# Fitting an antibody to a HicB-like antitoxin

How can one binder cover greasy side chains while also satisfying the charges beside them? That is the problem posed by this HicB-like antitoxin domain from unclassified Candidatus Peregrinibacteria, where helical leucines and alanines lie among acidic residues, next to a loop and strands bearing histidines. Every structure and binding effect here is inferred by computation, not observed.

Target sequence: MKSRSAKSSSVRNYLAVFEPAEEGGFVVHFPGLPGCHTQGENFEEAKVHASEAVELYLLAMCDLGEELPAPTYQSIVVNISADLRK

Starting antibody Fv: VH: EVKLQESGGGLVQPGGSMKLSCVASGFRFSSNAMSWVRQSPEKGLEWVAEILTPQDGGATHYAESVKGKFIISRDDSKSRLYLQMNSLRAEDTGIYYCVLIQFGKGKFDYWGQGTSVTVSS VL: DIQLTQSPAFMAASPGEKVTITCSVSSSINKKLLHWYQQKSETSPKPWIYGASNLASGVPVRFSGSGSGTSYSLTISSMEAEDAATYYCQQFRVHRLTFGGGTKLEIK

Structure prediction before any mutation:
């Protein structure tokens, strides 16, 4: 195995959580990337900012020679058939 | 619009303590990491400390020059950032800025007006 | 740790003169992490150039930034009196910031 076999070119995915802001728009955080935060005035803008924020965060970690955070989160859709109204 | 307003600076004797405060408005304070940056004629601009959100465990990071002396904290219910400064020395003299730094293209840095701290006998 | 060295520490320029300020970084960094701030007397620093070459909102087009790796520069194509200020380069790092020592630019 070659000395560079540890480096992969595979796509890395990170979970982003979009929360509606009271003033409109969204605030965004990333459970696997402590301190990485951004926002947007609407969902589409927030998505663009989220991608840029993750890229910048990971670039800053690479420049420091630090190990990149593993994308360890998984998600599922939970279907609810119960009547939750009171 | 984002506003950051520092207070609590002033004159203090060497070895003394002081607590700085920053009131934030115009953004969701609880969703943002916050920082302190100081400025002096001798050293220019110097990052001091950072505190993350509760969602990120409230983790703190300090410049080596202030580690063990300064304590950064936040009160999200009041949108306030604090810096408790202990064992103050002459080299801690400067203007202390409350800073909001966000990631992403178009980087959104917001700085308060600063509060002056003078450590002198 | 990464250190940022600005040159010159002080300079003066006549109106219309081209000005170049440099920032040397002790280790190669990605240029998207290198920023410039302008600070005028008795005010807080203002974002000026981000990611080495992108002008912040409201910055006159006579300003430009360039560089990569260990060498970065801020250029004013034609000096104006309002450009007199101190300019700082800054390297963004996760959980900390590093600033250059500043370049004080005066009008002749």
């Amino acid at each position: 195995m070659k000395s560079r076999s540890a480096k992969s070119s595979s796509v890395r995915n990170y979970l982003a959580v979009f929360e509606p802001a009271e003033e409109g728009g969204f605030v965004v955080h990333f459970p696997g990337l402590p301190g990485c935060h951004t926002q947007g005035e609407n969902f589409e803008e927030a998505k663009v900012h989220a991608s840029e924020a993750v890229e910048l965060y990971l670039l800053a970690m690479c420049d420091l020679g630090e190990e990149l955070p593993a994308p360890t989160y998984q998600s599922i859709v939970v279907n609810i058939s119960a009547d939750l109204r009171k | 619009e984002v506003k950051l307003q520092e207070s609590g600076g002033g004159l203090v004797q060497p070895g003394g303590s002081m607590k700085l405060s920053c009131v934030a408005s115009g953004f969701r304070f609880s969703s943002n990491a916050m920082s302190w940056v100081r400025q002096s004629p001798e050293k220019g601009l110097e990052w001091v400390a950072e505190i993350l959100t509760p969602q990120d465990g409230g983790a703190t990071h300090y410049a080596e020059s202030v580690k063990g002396k300064f304590i950064i904290s936040r009160d999200d219910s009041k949108s306030r950032l604090y810096l408790q400064m202990n064992s103050l020395r002459a080299e801690d003299t400067g203007i202390y800025y409350c800073v909001l730094i966000q990631f992403g293209k178009g980087k959104f840095d917001y700085w308060g007006q600063g509060t002056s701290v003078t450590v002198s006998s | 740790d990464i250190q940022l060295t600005q040159s010159p520490a002080f300079m003066a320029a006549s109106p219309g003169e081209k000005v170049t300020i440099t920032c040397s970084v002790s280790s190669s960094i990605n240029k998207k992490l290198l920023h410039w701030y302008q600070q005028k007397s008795e005010t807080s620093p203002k974002p000026w150039i981000y990611g080495a070459s992108n002008l912040a909102s409201g910055v006159p087009v006579r300003f430009s930034g360039s560089g990569s790796g260990t060498s970065y520069s801020l250029t004013i194509s034609s000096m104006e009196a309002e450009d007199a200020a101190t300019y700082y380069c800054q390297q963004f790092r996760v959980h900390r910031l590093t600033f250059g020592g500043g370049t004080k630019l005066e009008i002749k």

H: marks heavy-chain residues and L: light-chain residues, numbered sequentially along each chain; unprefixed residues belong to the target. Each variant is compared with the parent sequence, the best design so far.

## 1. Positions H:31, H:52 and L:29

What happens with arginine in place of H:Ser31, alanine in place of H:Leu52 and phenylalanine in place of L:Ile29? The variant is a poorer predicted binder. In the parent sequence, the H:Ser31 backbone hydrogen-bonds to His37, H:Leu52 rests on Pro34 and Gly35, and L:Ile29 grazes Asp63. The variant cannot be placed reliably, so lost packing and added bulk both remain suspects.

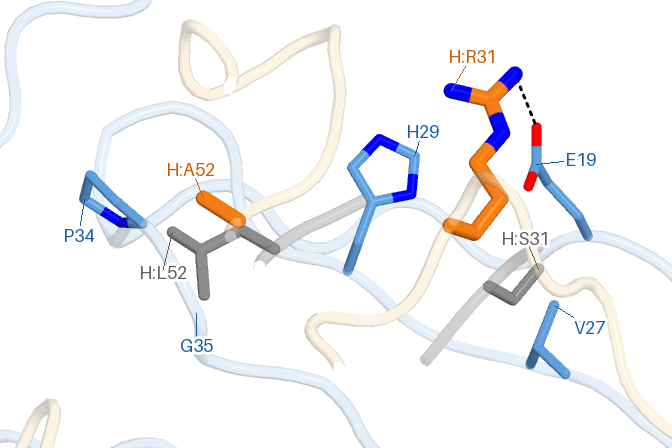
The H:Ser31 and H:Leu52 swaps near Glu19, Val27, His29, Pro34 and Gly35, with old side chains gray, new ones orange and target residues blue. Here and below, any dashes link polar atoms that lie close in one sampled model; the description keeps to bonds found in a majority of the models.

## 2. Position H:33

Does serine in place of H:Ala33, in CDR-H1, matter? It is computed to be about neutral. Alanine brushes His37; serine brushes His37 and Gly35 without its hydroxyl finding a steady partner, while H:Thr53 slips off His37. The parent sequence stays.

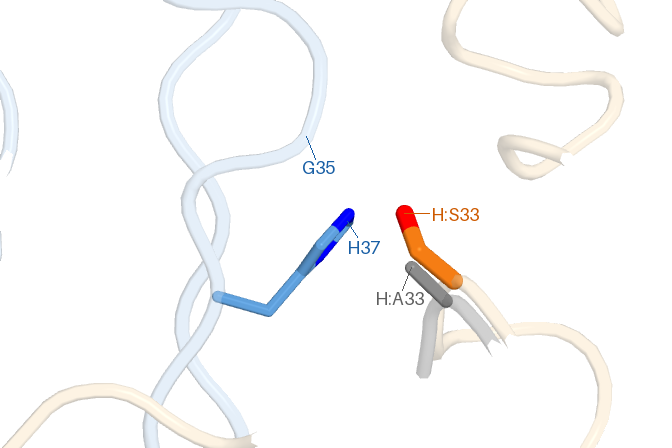
Serine in place of H:Ala33, beside Gly35 and His37.

## 3. Position H:103

What about tyrosine in place of H:Phe103, in CDR-H3? Predicted binding is essentially unchanged, and phenylalanine stays. Both rings lie against Cys36, Ala53, Leu56 and Tyr57, while the backbone hydrogen bond shifts from Thr38 to His37. The shared ring seems to do the work.

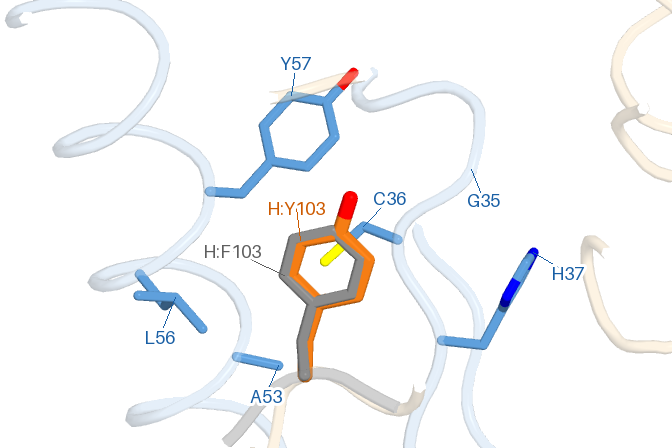
Tyrosine in place of H:Phe103, among Cys36, His37, Ala53, Leu56 and Tyr57.

## 4. Position H:104

How does phenylalanine in place of H:Gly104 fare? It performs about equally in silico and is not kept. Glycine skims His49, Glu52 and Ala53, whereas the ring packs against His49. That may be offset by its neighbors' losses: H:Phe103 gives up Leu56 and its backbone bond to Thr38, and H:Lys105 its backbone bond to Glu52.

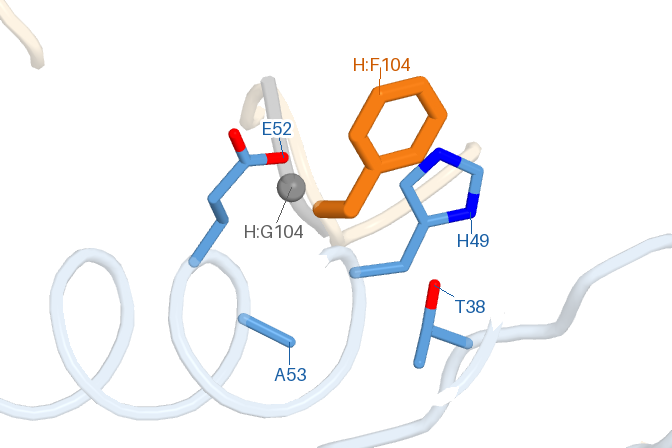
Phenylalanine in place of H:Gly104, near Thr38, His49, Glu52 and Ala53.

## 5. Position H:52

What does aspartate in place of H:Leu52 do? It is predicted to weaken binding. Leucine covers Pro34 and Gly35 from CDR-H2, and with aspartate no dependable pose emerges. A short, charged side chain is probably a poor substitute on this nonpolar stretch of loop.

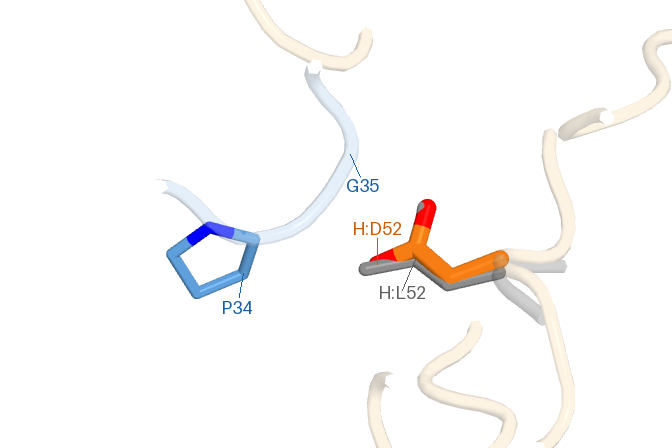
Aspartate in place of H:Leu52, by Pro34 and Gly35.

## 6. Position L:93

And proline in place of L:Arg93, in CDR-L3? This is a predicted gain, and proline is carried forward. Both residues touch Leu64, but L:Ile29 now settles against Asp63 as L:Phe92 leaves Ala60. Arginine forms no salt bridge here, so an uncharged residue may suit the neighboring leucine better.

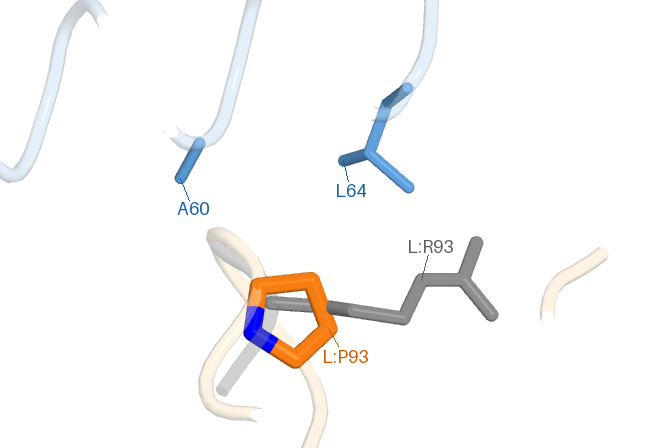
Proline in place of L:Arg93, near Ala60 and Leu64.

## 7. Positions H:55, L:56 and L:94

What follows from arginine in place of H:Gln55, glutamate in place of L:Ala56 and proline in place of L:Val94? The variant outperforms in silico and becomes the parent sequence. Arginine keeps glutamine's hydrogen bond and packing with His29 and adds a salt bridge to Glu19. Proline meets Tyr57 and Ala60 as valine does, and neither residue at L:56 steadily touches the target. The salt bridge is a plausible cause, though it is not tested alone.

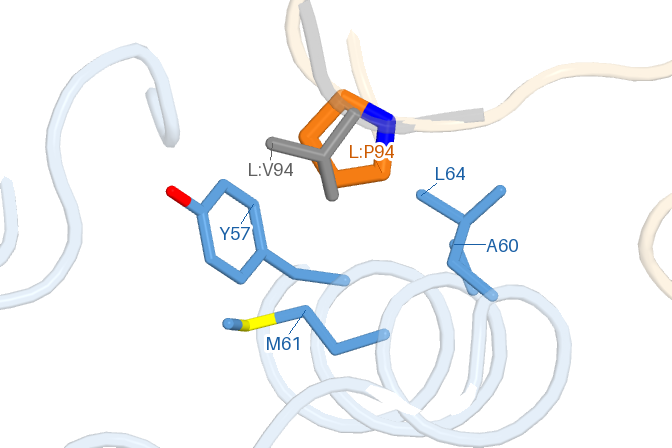
Proline in place of L:Val94, near Tyr57, Ala60, Met61 and Leu64.

## 8. Positions H:56, L:29 and L:33

Consider leucine in place of H:Asp56, leucine in place of L:Ile29 and asparagine in place of L:Leu33: what results? A large predicted loss. In the parent sequence, H:Asp56 touches Pro34 and hydrogen-bonds to the Gly35 backbone, L:Ile29 meets Asp63, and L:Leu33 covers Leu56, Leu59 and Ala60. The variant has no trustworthy pose. Removing a hydrogen-bonding group and putting an amide on a greasy patch could each contribute.

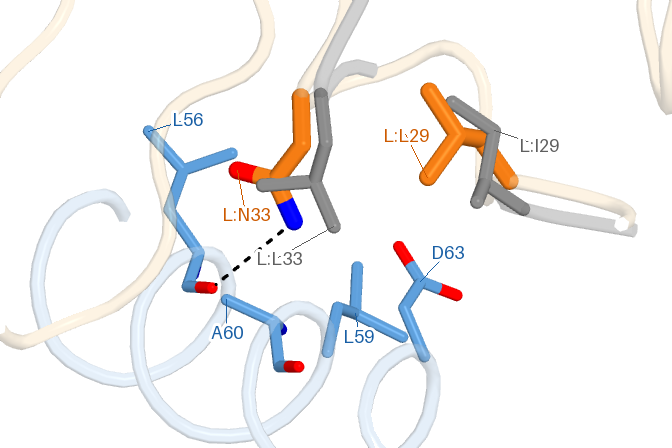
The L:Leu33 and L:Ile29 swaps, near Leu56, Leu59, Ala60 and Asp63.

## 9. Positions H:32, H:56 and L:32

How do leucine in place of H:Asn32, glutamate in place of H:Asp56 and isoleucine in place of L:Lys32 combine? They are computed to be unfavorable. Leucine packs against Val27 and His37 but forfeits asparagine's hydrogen bond to His37. Isoleucine keeps Leu56 and adds Leu59, losing lysine's salt bridge to Glu55. Glutamate preserves aspartate's contacts and also bonds to His37. Elsewhere, H:Ser31 bonds to Glu19 and H:Leu52 leaves Gly35. The lost polar pairings may outweigh the additions, but no swap is isolated.

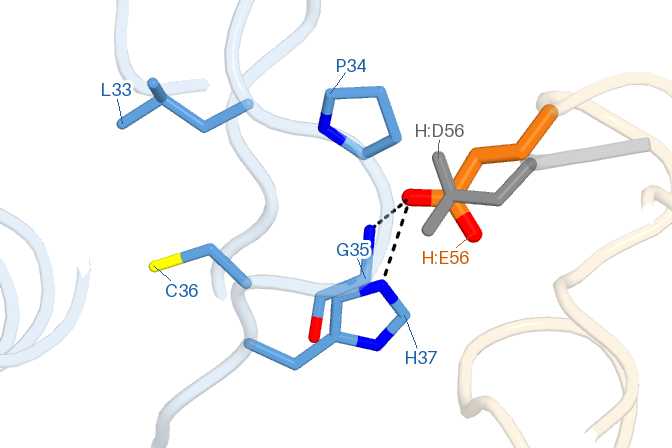
Glutamate in place of H:Asp56, beside Pro34, Gly35 and His37.

## 10. Position H:102

What is the effect of aspartate in place of H:Gln102, in CDR-H3? The variant underperforms in silico. Glutamine lightly touches His37 and Gln39, while the shorter aspartate holds no lasting contact. H:Phe103 also loses Leu56, and L:His95 loses Pro34, suggesting that the disturbance spreads.

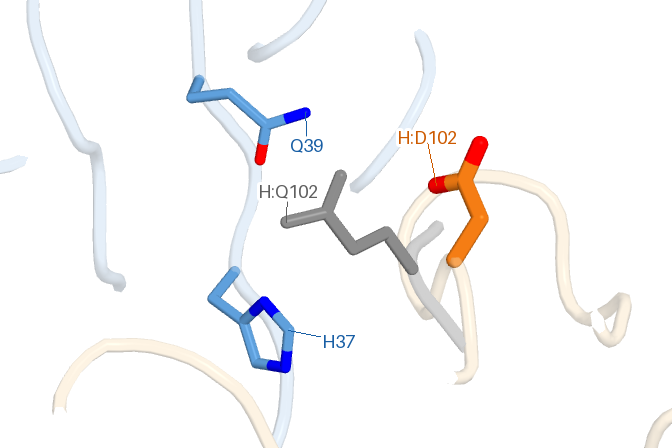
Aspartate in place of H:Gln102, near His37 and Gln39.

## 11. Positions H:33, H:105 and L:93

What comes of serine in place of H:Ala33, arginine in place of H:Lys105 and glutamine in place of L:Pro93? Together they are predicted to strengthen binding, and all are kept. Lysine bonds to Glu52 only through its backbone, whereas arginine forms a salt bridge with it and packs against Glu52 and Leu56. Serine keeps alanine's backbone bond to His37 and adds a side-chain bond. Glutamine touches Leu64 as proline does, and H:Phe103 loses Ala53. The new polar pairings may explain the result, though credit cannot be divided.

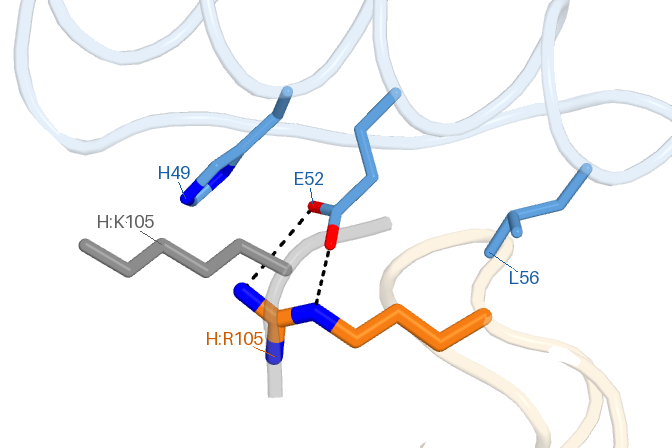
Arginine in place of H:Lys105, near His49, Glu52 and Leu56, with the old binder laid onto the new pose.

## 12. Positions H:103, H:104 and L:95

What about tyrosine in place of H:Phe103, serine in place of H:Gly104 and leucine in place of L:His95? This is a much poorer predicted binder. Phenylalanine, by now against Gln39 and His49 with a backbone bond to Thr38, gives way to a ring facing Gly35, Cys36, His37 and Tyr57. Serine touches His49 but loses glycine's backbone pairing with His37. Leucine drops histidine's faint contact with Pro34 and Tyr57, and H:Arg105 leaves Leu56. Single swaps at H:103 and H:104 are tolerated in the starting design, so the cost may depend on the combination, the newer pose or L:95.

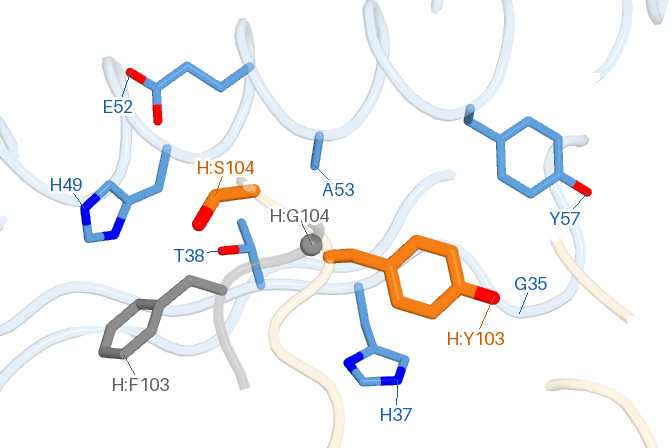
The H:Phe103 and H:Gly104 swaps, near His37, Thr38, His49 and Tyr57, with the old binder laid onto the new pose.

## 13. Position L:33

How does tyrosine in place of L:Leu33, in CDR-L1, fare? It is computed to be strongly unfavorable. Tyrosine retains Leu56, Leu59 and Ala60 and adds packing and a hydrogen bond with Asp63. H:Asn32 also bonds to His37, and H:Phe103 regains Ala53. However, H:Ser31 leaves Val27, H:Gln102 loses its bond to Gln39, and H:Arg105 leaves Leu56. The larger ring may shift the whole antibody, so local additions can mislead.

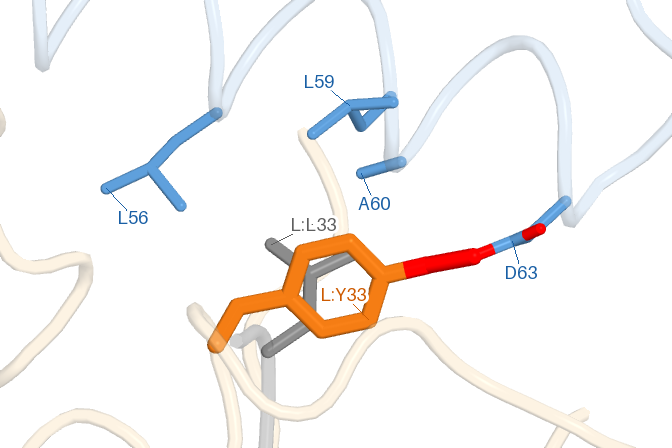
Tyrosine in place of L:Leu33, against Leu56, Leu59, Ala60 and Asp63.

## 14. Position H:102

What does aspartate in place of H:Gln102 do in the present parent sequence? It is predicted to weaken binding sharply. Glutamine now packs against Gln39 and hydrogen-bonds to it, while aspartate again finds no steady partner. H:Phe103 gains Gly35, Cys36 and His37, but H:Arg55 loses its bond to His29. The penalty may exceed that in variant 10 because glutamine has more to lose.

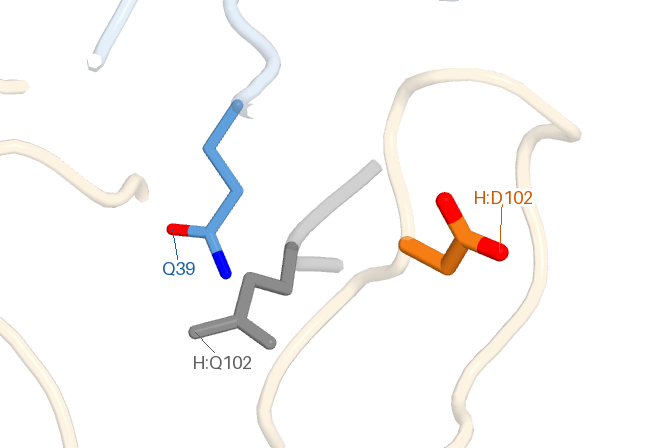
Aspartate in place of H:Gln102, opposite Gln39.

## 15. Position L:94

And valine in place of L:Pro94, restoring the starting residue? The variant is a better predicted binder and becomes the parent sequence. Proline touches Tyr57 and Ala60, valine only Tyr57, so the contacts do not explain the result. It does suggest that proline is a passenger in variant 7.

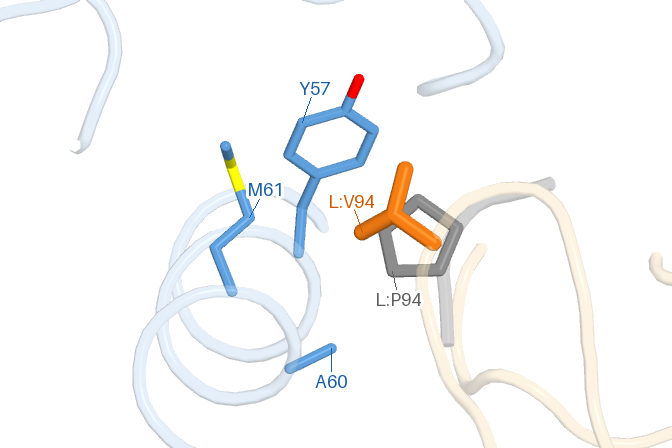
Valine in place of L:Pro94, near Tyr57, Ala60 and Met61.

## 16. Positions H:31, H:52 and L:33

What happens with glycine in place of H:Ser31, valine in place of H:Leu52 and phenylalanine in place of L:Leu33? The variant underperforms badly in silico. The original residues cover Val27, the Pro34–Gly35 loop and the helical leucine patch, respectively; the variant's placement is too uncertain to read. A ring at L:33 echoes variant 13, but the other swaps may contribute.

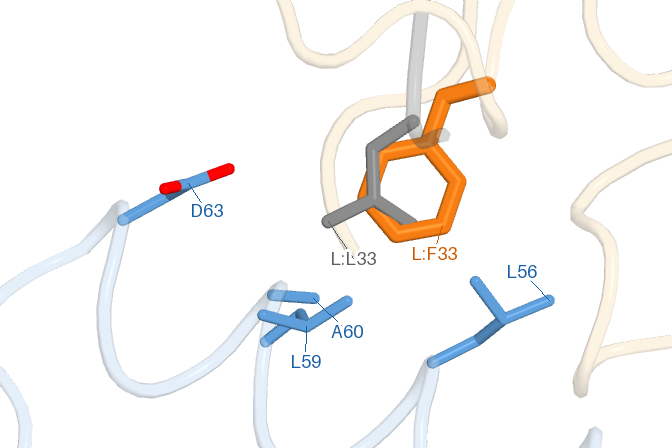
Phenylalanine in place of L:Leu33, near Leu56, Leu59, Ala60 and Asp63.

## 17. Position L:29

Does leucine in place of L:Ile29 make a difference? It brings a predicted loss. Both isomers touch Asp63, but distant contacts rearrange: H:Gln102 trades packing on Gln39 for His37, H:Arg55 loses its bond to His29, and H:Phe103 gains Leu56 while losing its backbone bond to Thr38. Isoleucine's branching may help shape CDR-L1 and so seat the antibody.

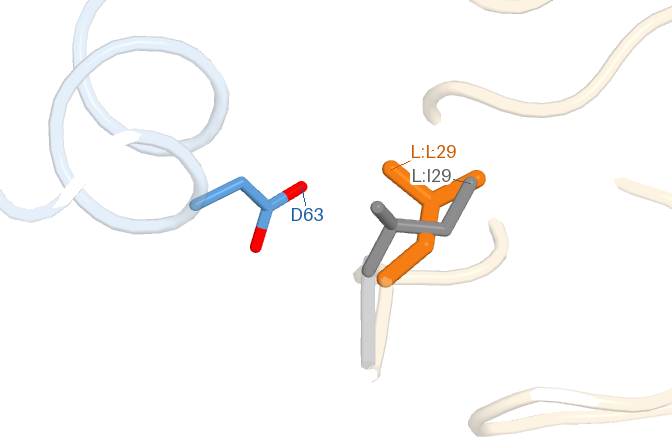
Leucine in place of L:Ile29, beside Asp63.

## What this target wants

Variant 15 is the best design, a far better predicted binder than the start, with a confidently modelled interface. It carries H:Ser33, H:Arg55, H:Arg105, L:Glu56 and L:Gln93.

Final sequence: VH: EVKLQESGGGLVQPGGSMKLSCVASGFRFSSNSMSWVRQSPEKGLEWVAEILTPRDGGATHYAESVKGKFIISRDDSKSRLYLQMNSLRAEDTGIYYCVLIQFGRGKFDYWGQGTSVTVSS VL: DIQLTQSPAFMAASPGEKVTITCSVSSSINKKLLHWYQQKSETSPKPWIYGASNLESGVPVRFSGSGSGTSYSLTISSMEAEDAATYYCQQFQVHRLTFGGGTKLEIK

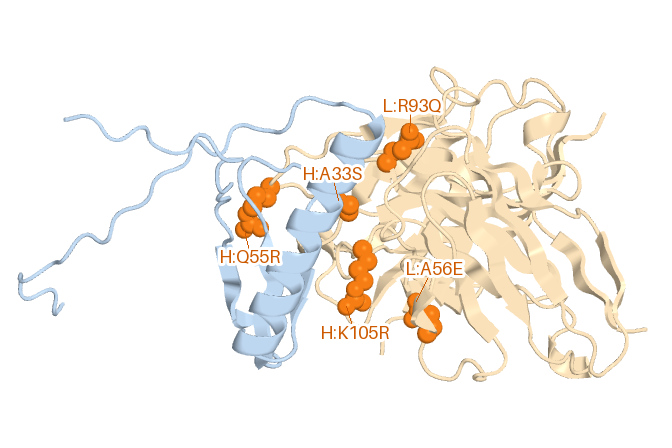
The final complex, with the target pale blue, the binder pale orange and side chains that differ from the start as orange spheres.

The predictions favor long, positive side chains facing the target's glutamates: H:Arg28 and H:Arg55 at Glu19, H:Arg105 at Glu52 and L:Lys32 at Glu55, although none is tested alone. Around His37, Thr38 and Gln39, they favor hydrogen bonding, from glutamine at H:102 and the backbones of H:Ser33, H:Phe103 and H:Gly104. H:Asp56 similarly pairs with the Gly35 backbone.

For packing, they favor medium-sized aliphatic residues: H:Leu52 on Pro34 and Gly35, L:Leu33 on Leu56, Leu59 and Ala60, L:Val94 on Tyr57 and L:Ile29 beside Asp63, with an uncharged residue at L:93 against Leu64. They disfavor aspartate at H:52 or H:102, tyrosine at L:33, leucine at L:29 and proline at L:94, and they warn against adding local contacts at the expense of those elsewhere.